Variants of a nanobody designed against a bacterial YlxR domain-containing protein

The target is a bacterial YlxR domain-containing protein: MNKQKGKRVRHIPQRTCVGCRQINDKRELVRVVRTPEGVQIDRTGKLAGRGAYLHALRSCWIKGLKGALANALKTQLSSQDQALLESFLAELPEESELEETS

The starting nanobody, numbered sequentially along its chain: DVQLVESGGGLVQAGGSLRLSCAASGFTVSEATMYWGRQAPGKGREWVSFILKHLNYIAYASSVKGRFTISRDNAKNTLYLQMNNLKPEDTALYYCAKGDSTVGSWTASWGQGTQVTVSS

Co-folded model of the target and the binder:
């Protein structure tokens, strides 16, 4: 029976990380959302508003804060937005620990 | 004193499951950034999963997403890694780590590790 088309492998929507420009399943990325009260990190993926996506990695967030995030959200980041995003960045690992040596 | 003791490793056949535990003392797991990392023979250390103190945000490396689940038990002050559908490439020494909130990088306190070996 080669007509089994009713089921296909579940497709997870893909998004581009605005920091490194790689395309990944959106589950692998942090969504950052522009809201009327400022920029927020969207843990559930359900906040309304324009969103942008970044890997949960320090290198990507550094590029995001240098302008990529503001461009993607079509907004300027307030000082309060900057503080929130920097506190999140401070907890993120580097892209890889593979380069750690003595 | 921060101490982290990993356990729950072992030999398992491909497709099997293991749950790793990381018993912590000297700090409160629910208030800290916590990581799982691993190191395969002859390779460098790579991150696997983490829970950030900020927002309790959880992330996974792409190689394990959908198969591994990180969690905490606040009553036991213990971090867990539930590993399902294990593959031979998951064979590694697995470590938990605590992030250092004062430095802003993950200069972590690491445990000694627990070995996971997945046979085909």
């Amino acid at each position: 029976m080669n007509k089994q088309k009713g089921k296909r492998v579940r497709h997870i929507p893909q998004r581009t990380c605005v920091g490194c420009r790689q395309i990944n399943d959106k589950r692998e990325l942090v969504r950052v959302v522009r809201t009327p009260e400022g920029v927020q990190i969207d843990r559930t993926g359900k906040l309304a508003g324009r969103g942008a996506y970044l890997h949960a990695l320090r290198s990507c967030w550094i590029k995001g804060l240098k302008g990529a995030l503001a461009n993607a959200l079509k907004t300027q980041l307030s000082s309060q937005d900057q503080a929130l995003l920097e506190s999140f960045l401070a907890e993120l690992p580097e892209e890889s620990e593979l380069e750690e040596t003595s | 004193d921060v101490q982290l003791v990993e356990s729950g490793g072992g030999l398992v056949q491909a497709g099997g499951s293991l749950r790793l535990s990381c018993a912590a003392s000297g700090f409160t797991v629910s208030e800290a950034t916590m990581y799982w990392g691993r190191q395969a023979p002859g390779k460098g250390r790579e991150w696997v999963s983490f829970i950030l103190k900020h927002l309790n945000y959880i992330a996974y490396a792409s190689s394990v997403k959908g198969r591994f689940t990180i969690s905490r038990d606040n009553a036991k002050n213990t971090l867990y890694l539930q590993m399902n559908n294990l593959k031979p490439e998951d064979t590694a020494l697995y470590y938990c780590a605590k992030g250092d909130s004062t430095v802003g990088s993950w200069t972590a306190s690491w445990g000694q590790g627990t070995q996971v070996t997945v046979s085909s």

All structures and effects on binding described here are computed predictions, and none has been measured.

1. What happens when a glycine in the binder's CDR3 gains a small side chain, as in G104S? The mutation is predicted to be beneficial, and this variant becomes the parent for further changes. G104 makes a backbone hydrogen bond to the target's R58, whereas S104 only grazes that arginine. In exchange, the binder's T102 and V103 form backbone hydrogen bonds to R58, and its W106 packs against it. Serine is less flexible than glycine and may favor a loop shape that lets these neighbors engage.

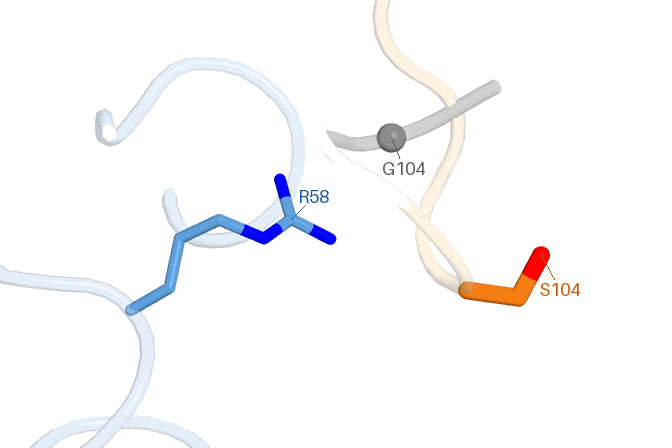
G104S beside target R58, with the old binder laid onto the new pose, the old residue in gray, the new one in orange and the target in blue. Only one of the repeated predictions is pictured each time, with dashes for its possible hydrogen bonds; only those that persist from model to model count as bonds in the text.

2. Does removing a methyl group in CDR1, through T33S, make a difference? Predicted binding is improved, and the mutation is carried forward. Threonine and serine both offer a hydroxyl, and both hydrogen-bond to the target's E91, so the contacts do not explain the gain.

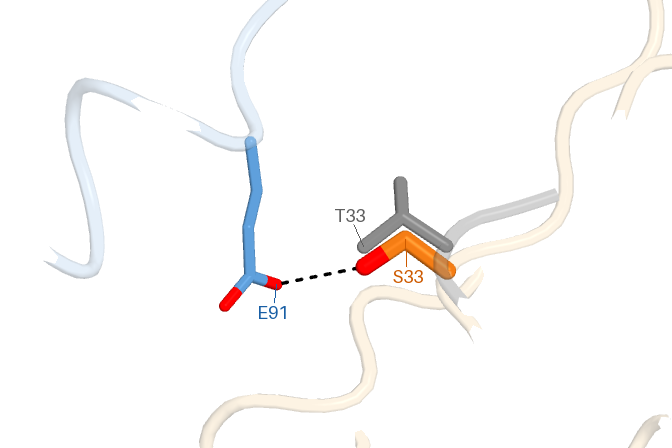
T33S beside target E91.

3. How does the binder respond to S109Y, at the end of CDR3? It is predicted to bind more weakly, and the parent stays. S109 hydrogen-bonds to the target's T101 through both backbone and side chain, while tyrosine finds no lasting partner. The binder's T102 and V103 also lose their bonds to target R58, and V103 leaves target E86. The cost may therefore come from a wider disturbance of the loop.

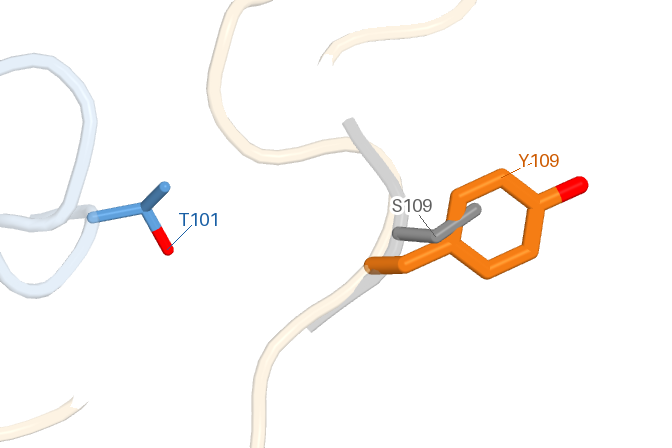
S109Y with target T101.

4. What follows from L55G, which removes a side chain in CDR2? Predicted binding is reduced, so leucine is retained. L55 lies against the target's I41 and R43 and makes a backbone hydrogen bond to R43; glycine keeps only the bond. The binder's K53 and H54 also lose their backbone bonds to target E91, and its K65 loses a bond to the backbone of target R27. Leucine's nonpolar bulk probably helps seat the surrounding loop.

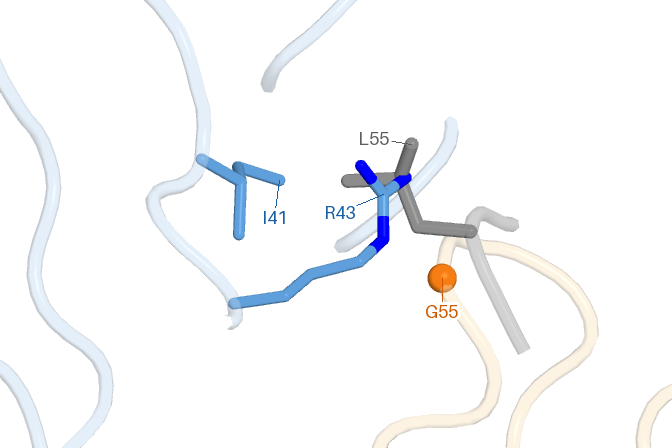
L55G with target I41 and R43.

5. Suppose two aromatic residues become aliphatic, with F50L in CDR2 and W106I in CDR3: what then? The variant is a far poorer predicted binder and is set aside. In the parent, both rings rest on the target's L92 and P93, with F50 also reaching target A56 and W106 reaching target R58. The variant cannot be placed on the target with confidence. The broad rings may be needed to cover this patch, though the effects of the two mutations cannot be separated.

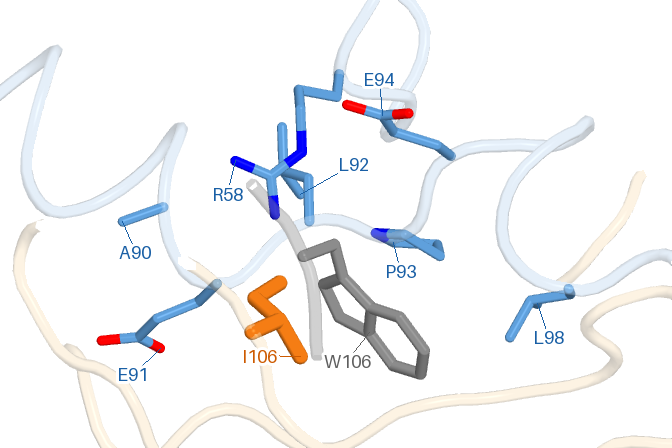
W106I amid target residues including R58, L92 and P93.

6. What about Y35F in CDR1 together with W106D in CDR3? The pair is predicted to be strongly deleterious and is not kept. No reliable binding pose emerges. Phenylalanine lacks the hydroxyl with which Y35 bonds to the backbone of target E91, and aspartate puts a small charged group where tryptophan covers target R58, L92 and P93. Either change could be responsible, and any attraction between the aspartate and R58 appears insufficient to compensate.

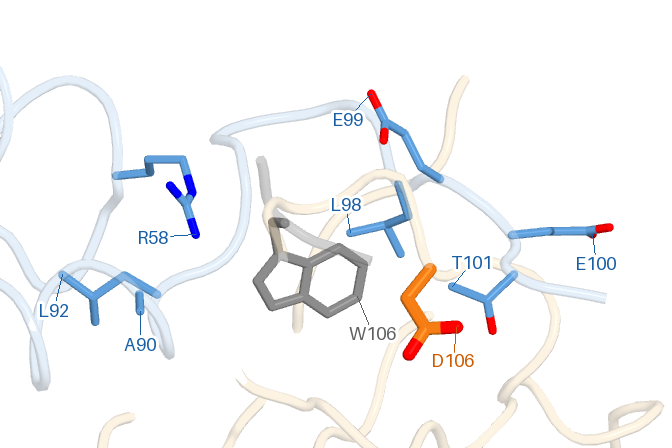
W106D, laid onto the parent's pose, with target residues including R58, L92 and L98.

7. Where does the combination of H54V in CDR2 and S109H in CDR3 lead? This variant is predicted to bind more tightly and becomes the parent, with both mutations kept. H54 hydrogen-bonds to the target's S87 and packs against its F88. Valine gives up that bond but fits against S87, F88 and E91 along the target helix, preserving the backbone bond to E91. H109 loses serine's bonds to target T101 and has no stable contact of its own. The broader packing at position 54 is a plausible source of the gain, but neither mutation is tested alone.

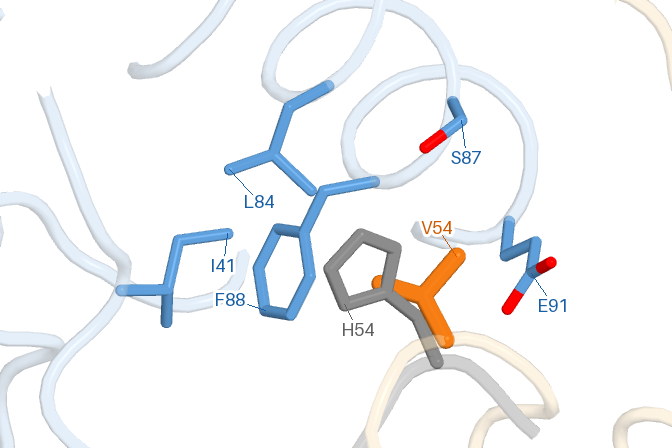
H54V with target I41, L84, S87, F88 and E91.

8. How do N56Q in CDR2 and S105D in CDR3 fare together? Predicted binding is essentially unchanged, and the parent is retained. Binder residue 56 only brushes the target's R43 before and after, and the same holds for residue 105 and target R58. Placing a negative charge near this arginine does not produce a salt bridge in the model.

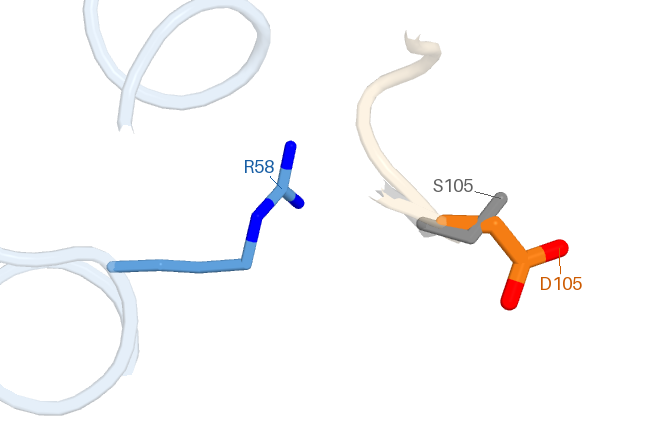
S105D near target R58.

9. What is the effect of introducing a glycine into CDR3 with S101G? The mutation is predicted to be deleterious and is dropped. S101 makes only a glancing contact with the target's A90, and glycine makes none that persists. The binder also shifts on the target, and its F50 loses contact with target L92. Added backbone freedom may be the cause, which suggests that a residue can matter to the pose while contributing little contact itself.

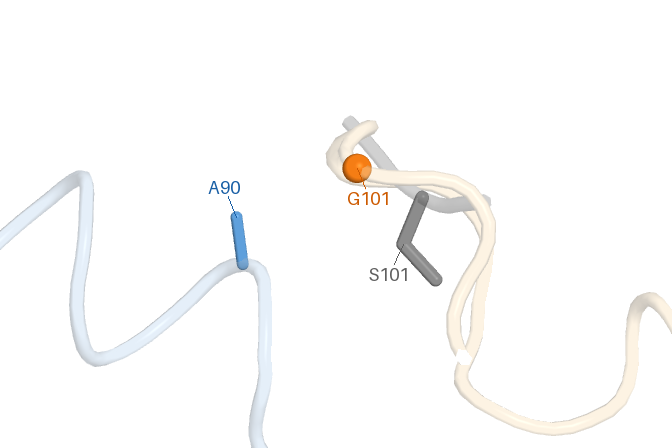
S101G near target A90.

10. What do longer polar side chains in CDR3, T102R and S104Q, bring? The result is a poorer predicted binder, and the parent stands. Q104 packs against the target's R58, which serine only skims. However, R102 loses threonine's backbone hydrogen bond to R58 without finding another partner, and the binder's F50 comes away from target L92. Repulsion between the two arginines might contribute, although the paired mutations leave the cause open.

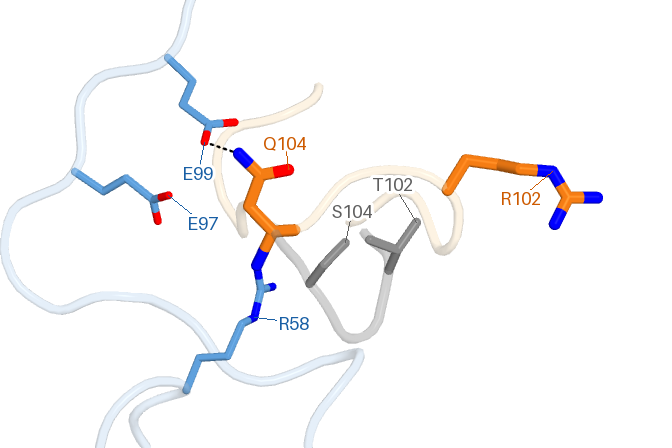
T102R and S104Q with target R58, E97 and E99, the old binder laid onto the new pose.

11. And if two nonpolar residues in CDR2 grow, through L55W and A59V? Predicted binding is reduced, and neither mutation is adopted. W55 keeps leucine's contacts and adds the target's L84, while V59 packs against target A56 more fully than alanine does. The binder's K53 gains a salt bridge to target E91, but both K53 and V54 lose their backbone bonds to that glutamate, and the binder's F50 loses target L92. The extra bulk seems to displace the loop, at a cost that the new contacts do not repay.

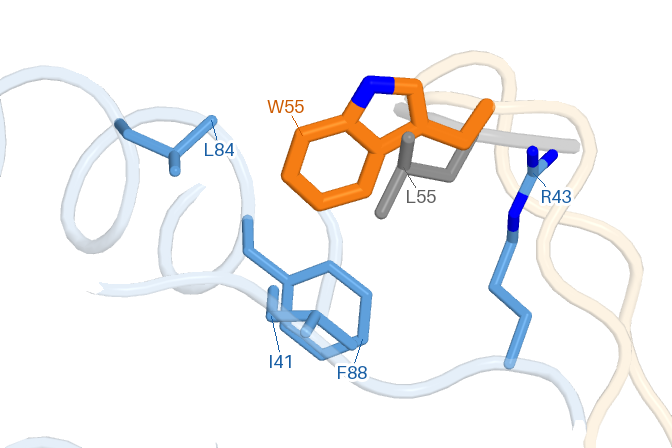
L55W with target I41, R43, L84 and F88.

12. How does proline behave in CDR2, as V54P? The variant is predicted to bind far more weakly, so valine stays. Proline still touches the target's F88 and E91, but loses the packing against target S87 and the backbone hydrogen bond to E91. Its neighbor K53 loses its backbone bond to E91 too. Proline has no amide hydrogen to donate and restricts the backbone, which likely explains both missing bonds. New contacts from the binder's W47 and L52 to target L98 and L92, respectively, do not make up the difference.

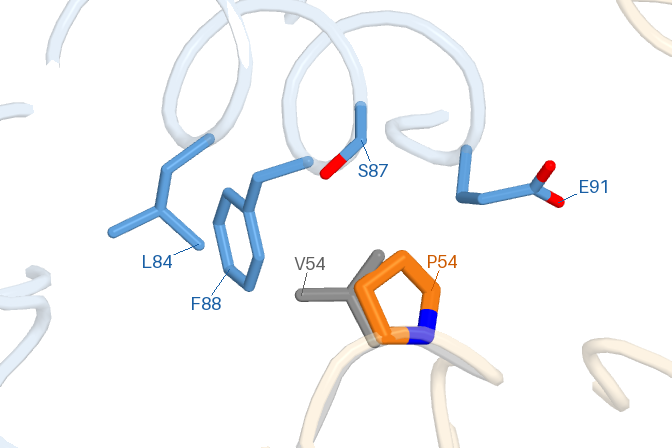
V54P with target L84, S87, F88 and E91.

13. Does a positive charge in CDR3, from S105K, change the picture? The mutation is predicted to be neutral and is not carried forward. Like serine, lysine has only marginal contact with the target's R58. The binder's framework gains contacts with target L98, a backbone hydrogen bond from R45 and packing from W47, without evident benefit. Since aspartate is also tolerated here in variant 8, position 105 appears fairly indifferent to charge.

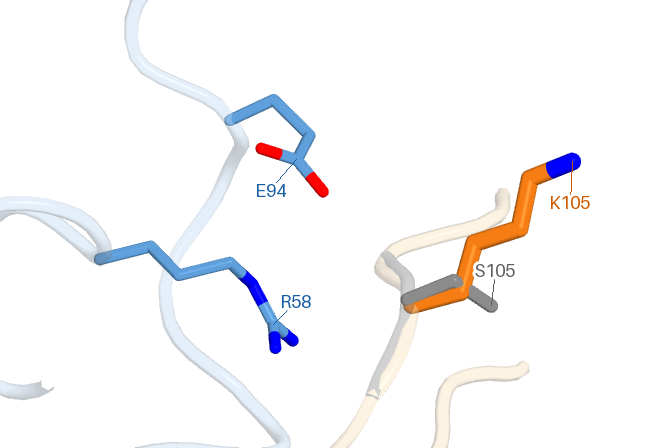
S105K with target R58 and E94.

14. What comes of shortening a CDR2 lysine with K53A? Predicted binding is reduced, and the parent keeps K53. Its hydrogen bond to the target's E91 comes from the backbone and survives with alanine, so the contacts leave the result unexplained. One possibility is that lysine supplies a longer-range attraction to this acidic stretch of the target.

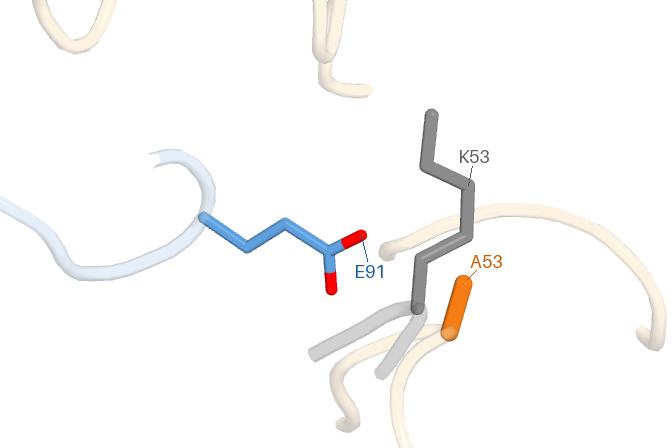
K53A beside target E91.

15. How does a branched side chain compare with a ring in CDR2, when F50I is made alone? This variant is a poorer predicted binder, and phenylalanine remains. F50 lies against the target's A56, L92 and P93, whereas isoleucine scarcely reaches the first two and loses the third. Both residues are hydrophobic, so the difference probably lies in the reach and flat face of the ring.

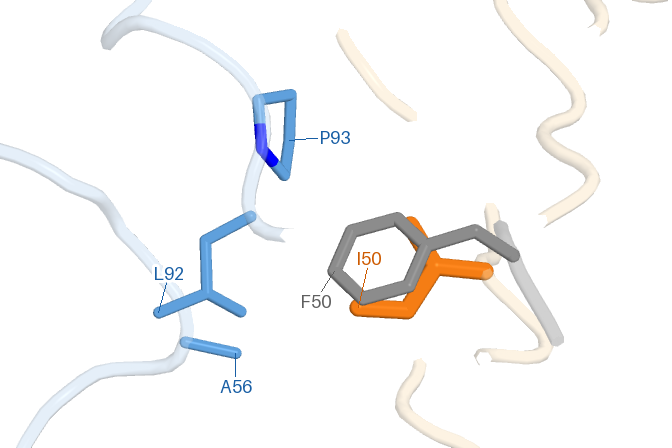
F50I with target A56, L92 and P93.

16. What happens when N56D turns a CDR2 amide into an acid? The variant is predicted to bind more weakly and is set aside. Both residues sit at the fringe of the target's R43, and no salt bridge appears, so the contacts offer no clear cause. Glutamine is tolerated here in variant 8, which hints that this position prefers an uncharged amide.

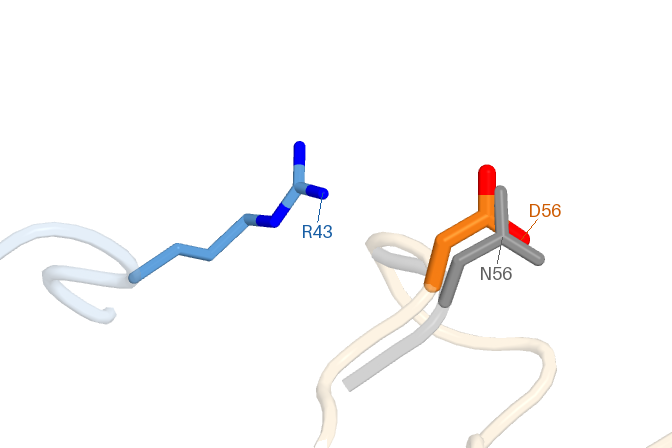
N56D near target R43.

17. How does the long, charged side chain of F50R do in CDR2? The mutation is predicted to be strongly deleterious, and the parent is unchanged. Arginine hydrogen-bonds to the backbone of target A56 and still meets target P93, but gives up phenylalanine's packing against A56 and L92. Elsewhere, the binder's W47 gains contact with target L98 and its S105 makes a backbone bond to target R58. These additions are probably outweighed by the lost packing and the cost of placing a charge in a nonpolar patch.

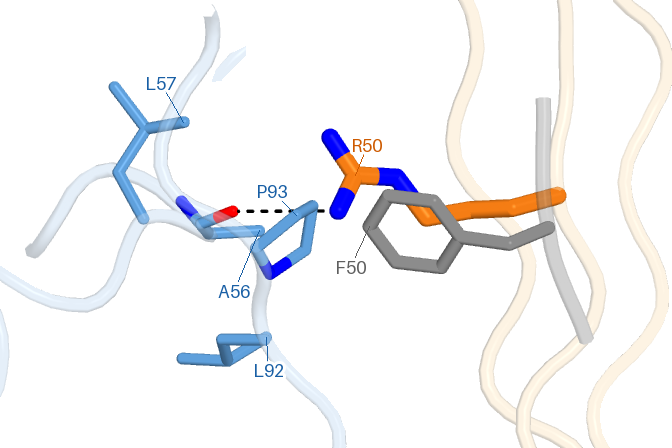
F50R with target A56, L57, L92 and P93.

18. What results from pairing L55E in CDR2 with T102S in CDR3? Predicted binding is reduced, and neither mutation is kept. E55 retains the packing and backbone bond to the target's R43, but forms no salt bridge with it and loses target I41. S102 loses threonine's backbone bond to target R58. Either loss could account for the outcome.

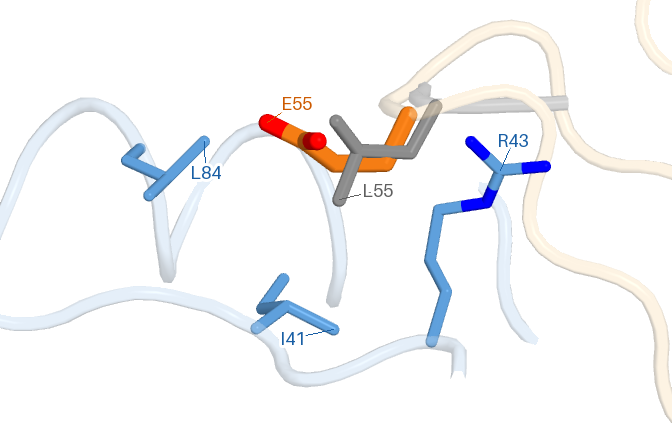
L55E with target I41, R43 and L84.

The best design overall is variant 7, which carries T33S, H54V, G104S and S109H. It is a far better predicted binder than the starting nanobody, and its interface is modelled with moderate confidence.

Its sequence is: DVQLVESGGGLVQAGGSLRLSCAASGFTVSEASMYWGRQAPGKGREWVSFILKVLNYIAYASSVKGRFTISRDNAKNTLYLQMNNLKPEDTALYYCAKGDSTVSSWTAHWGQGTQVTVSS

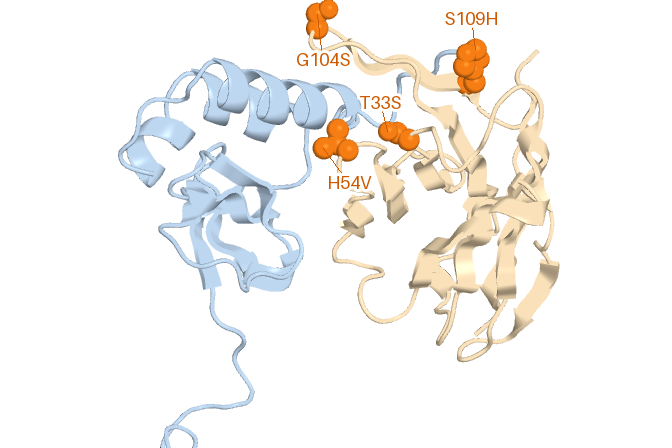
The whole final complex, with the target in pale blue, the binder in pale orange and the side chains that differ from the start as orange spheres.

What, then, does this target want from a binder? The predictions favor aromatic cover for the target's L92 and P93, supplied by the binder's F50 and W106. The case for F50 is direct, while W106 is changed only alongside other mutations. They also favor hydrogen bonds around target E91, from the hydroxyls of the binder's S33 and Y35 and the backbone at positions 53 and 54. Serine is preferred to threonine at 33, and lysine to alanine at 53. Nonpolar side chains of moderate size appear to suit 54 and 55, with valine against the target helix at F88 and leucine against target I41 and R43.

In CDR3, the predictions favor a loop that presents the backbone of T102 and V103 to target R58, with serine rather than glycine at binder positions 101 and 104. Position 105 tolerates either charge, and H109 has no demonstrated benefit of its own. They argue against proline at 54, isoleucine or arginine at 50, glycine at 55, aspartate at 56 and tyrosine at 109, and, less directly, against tryptophan or glutamate at 55. Added bulk or an opposing charge brings no predicted gain in these variants when existing packing or backbone hydrogen bonds to target E91 and R58 are lost along the way.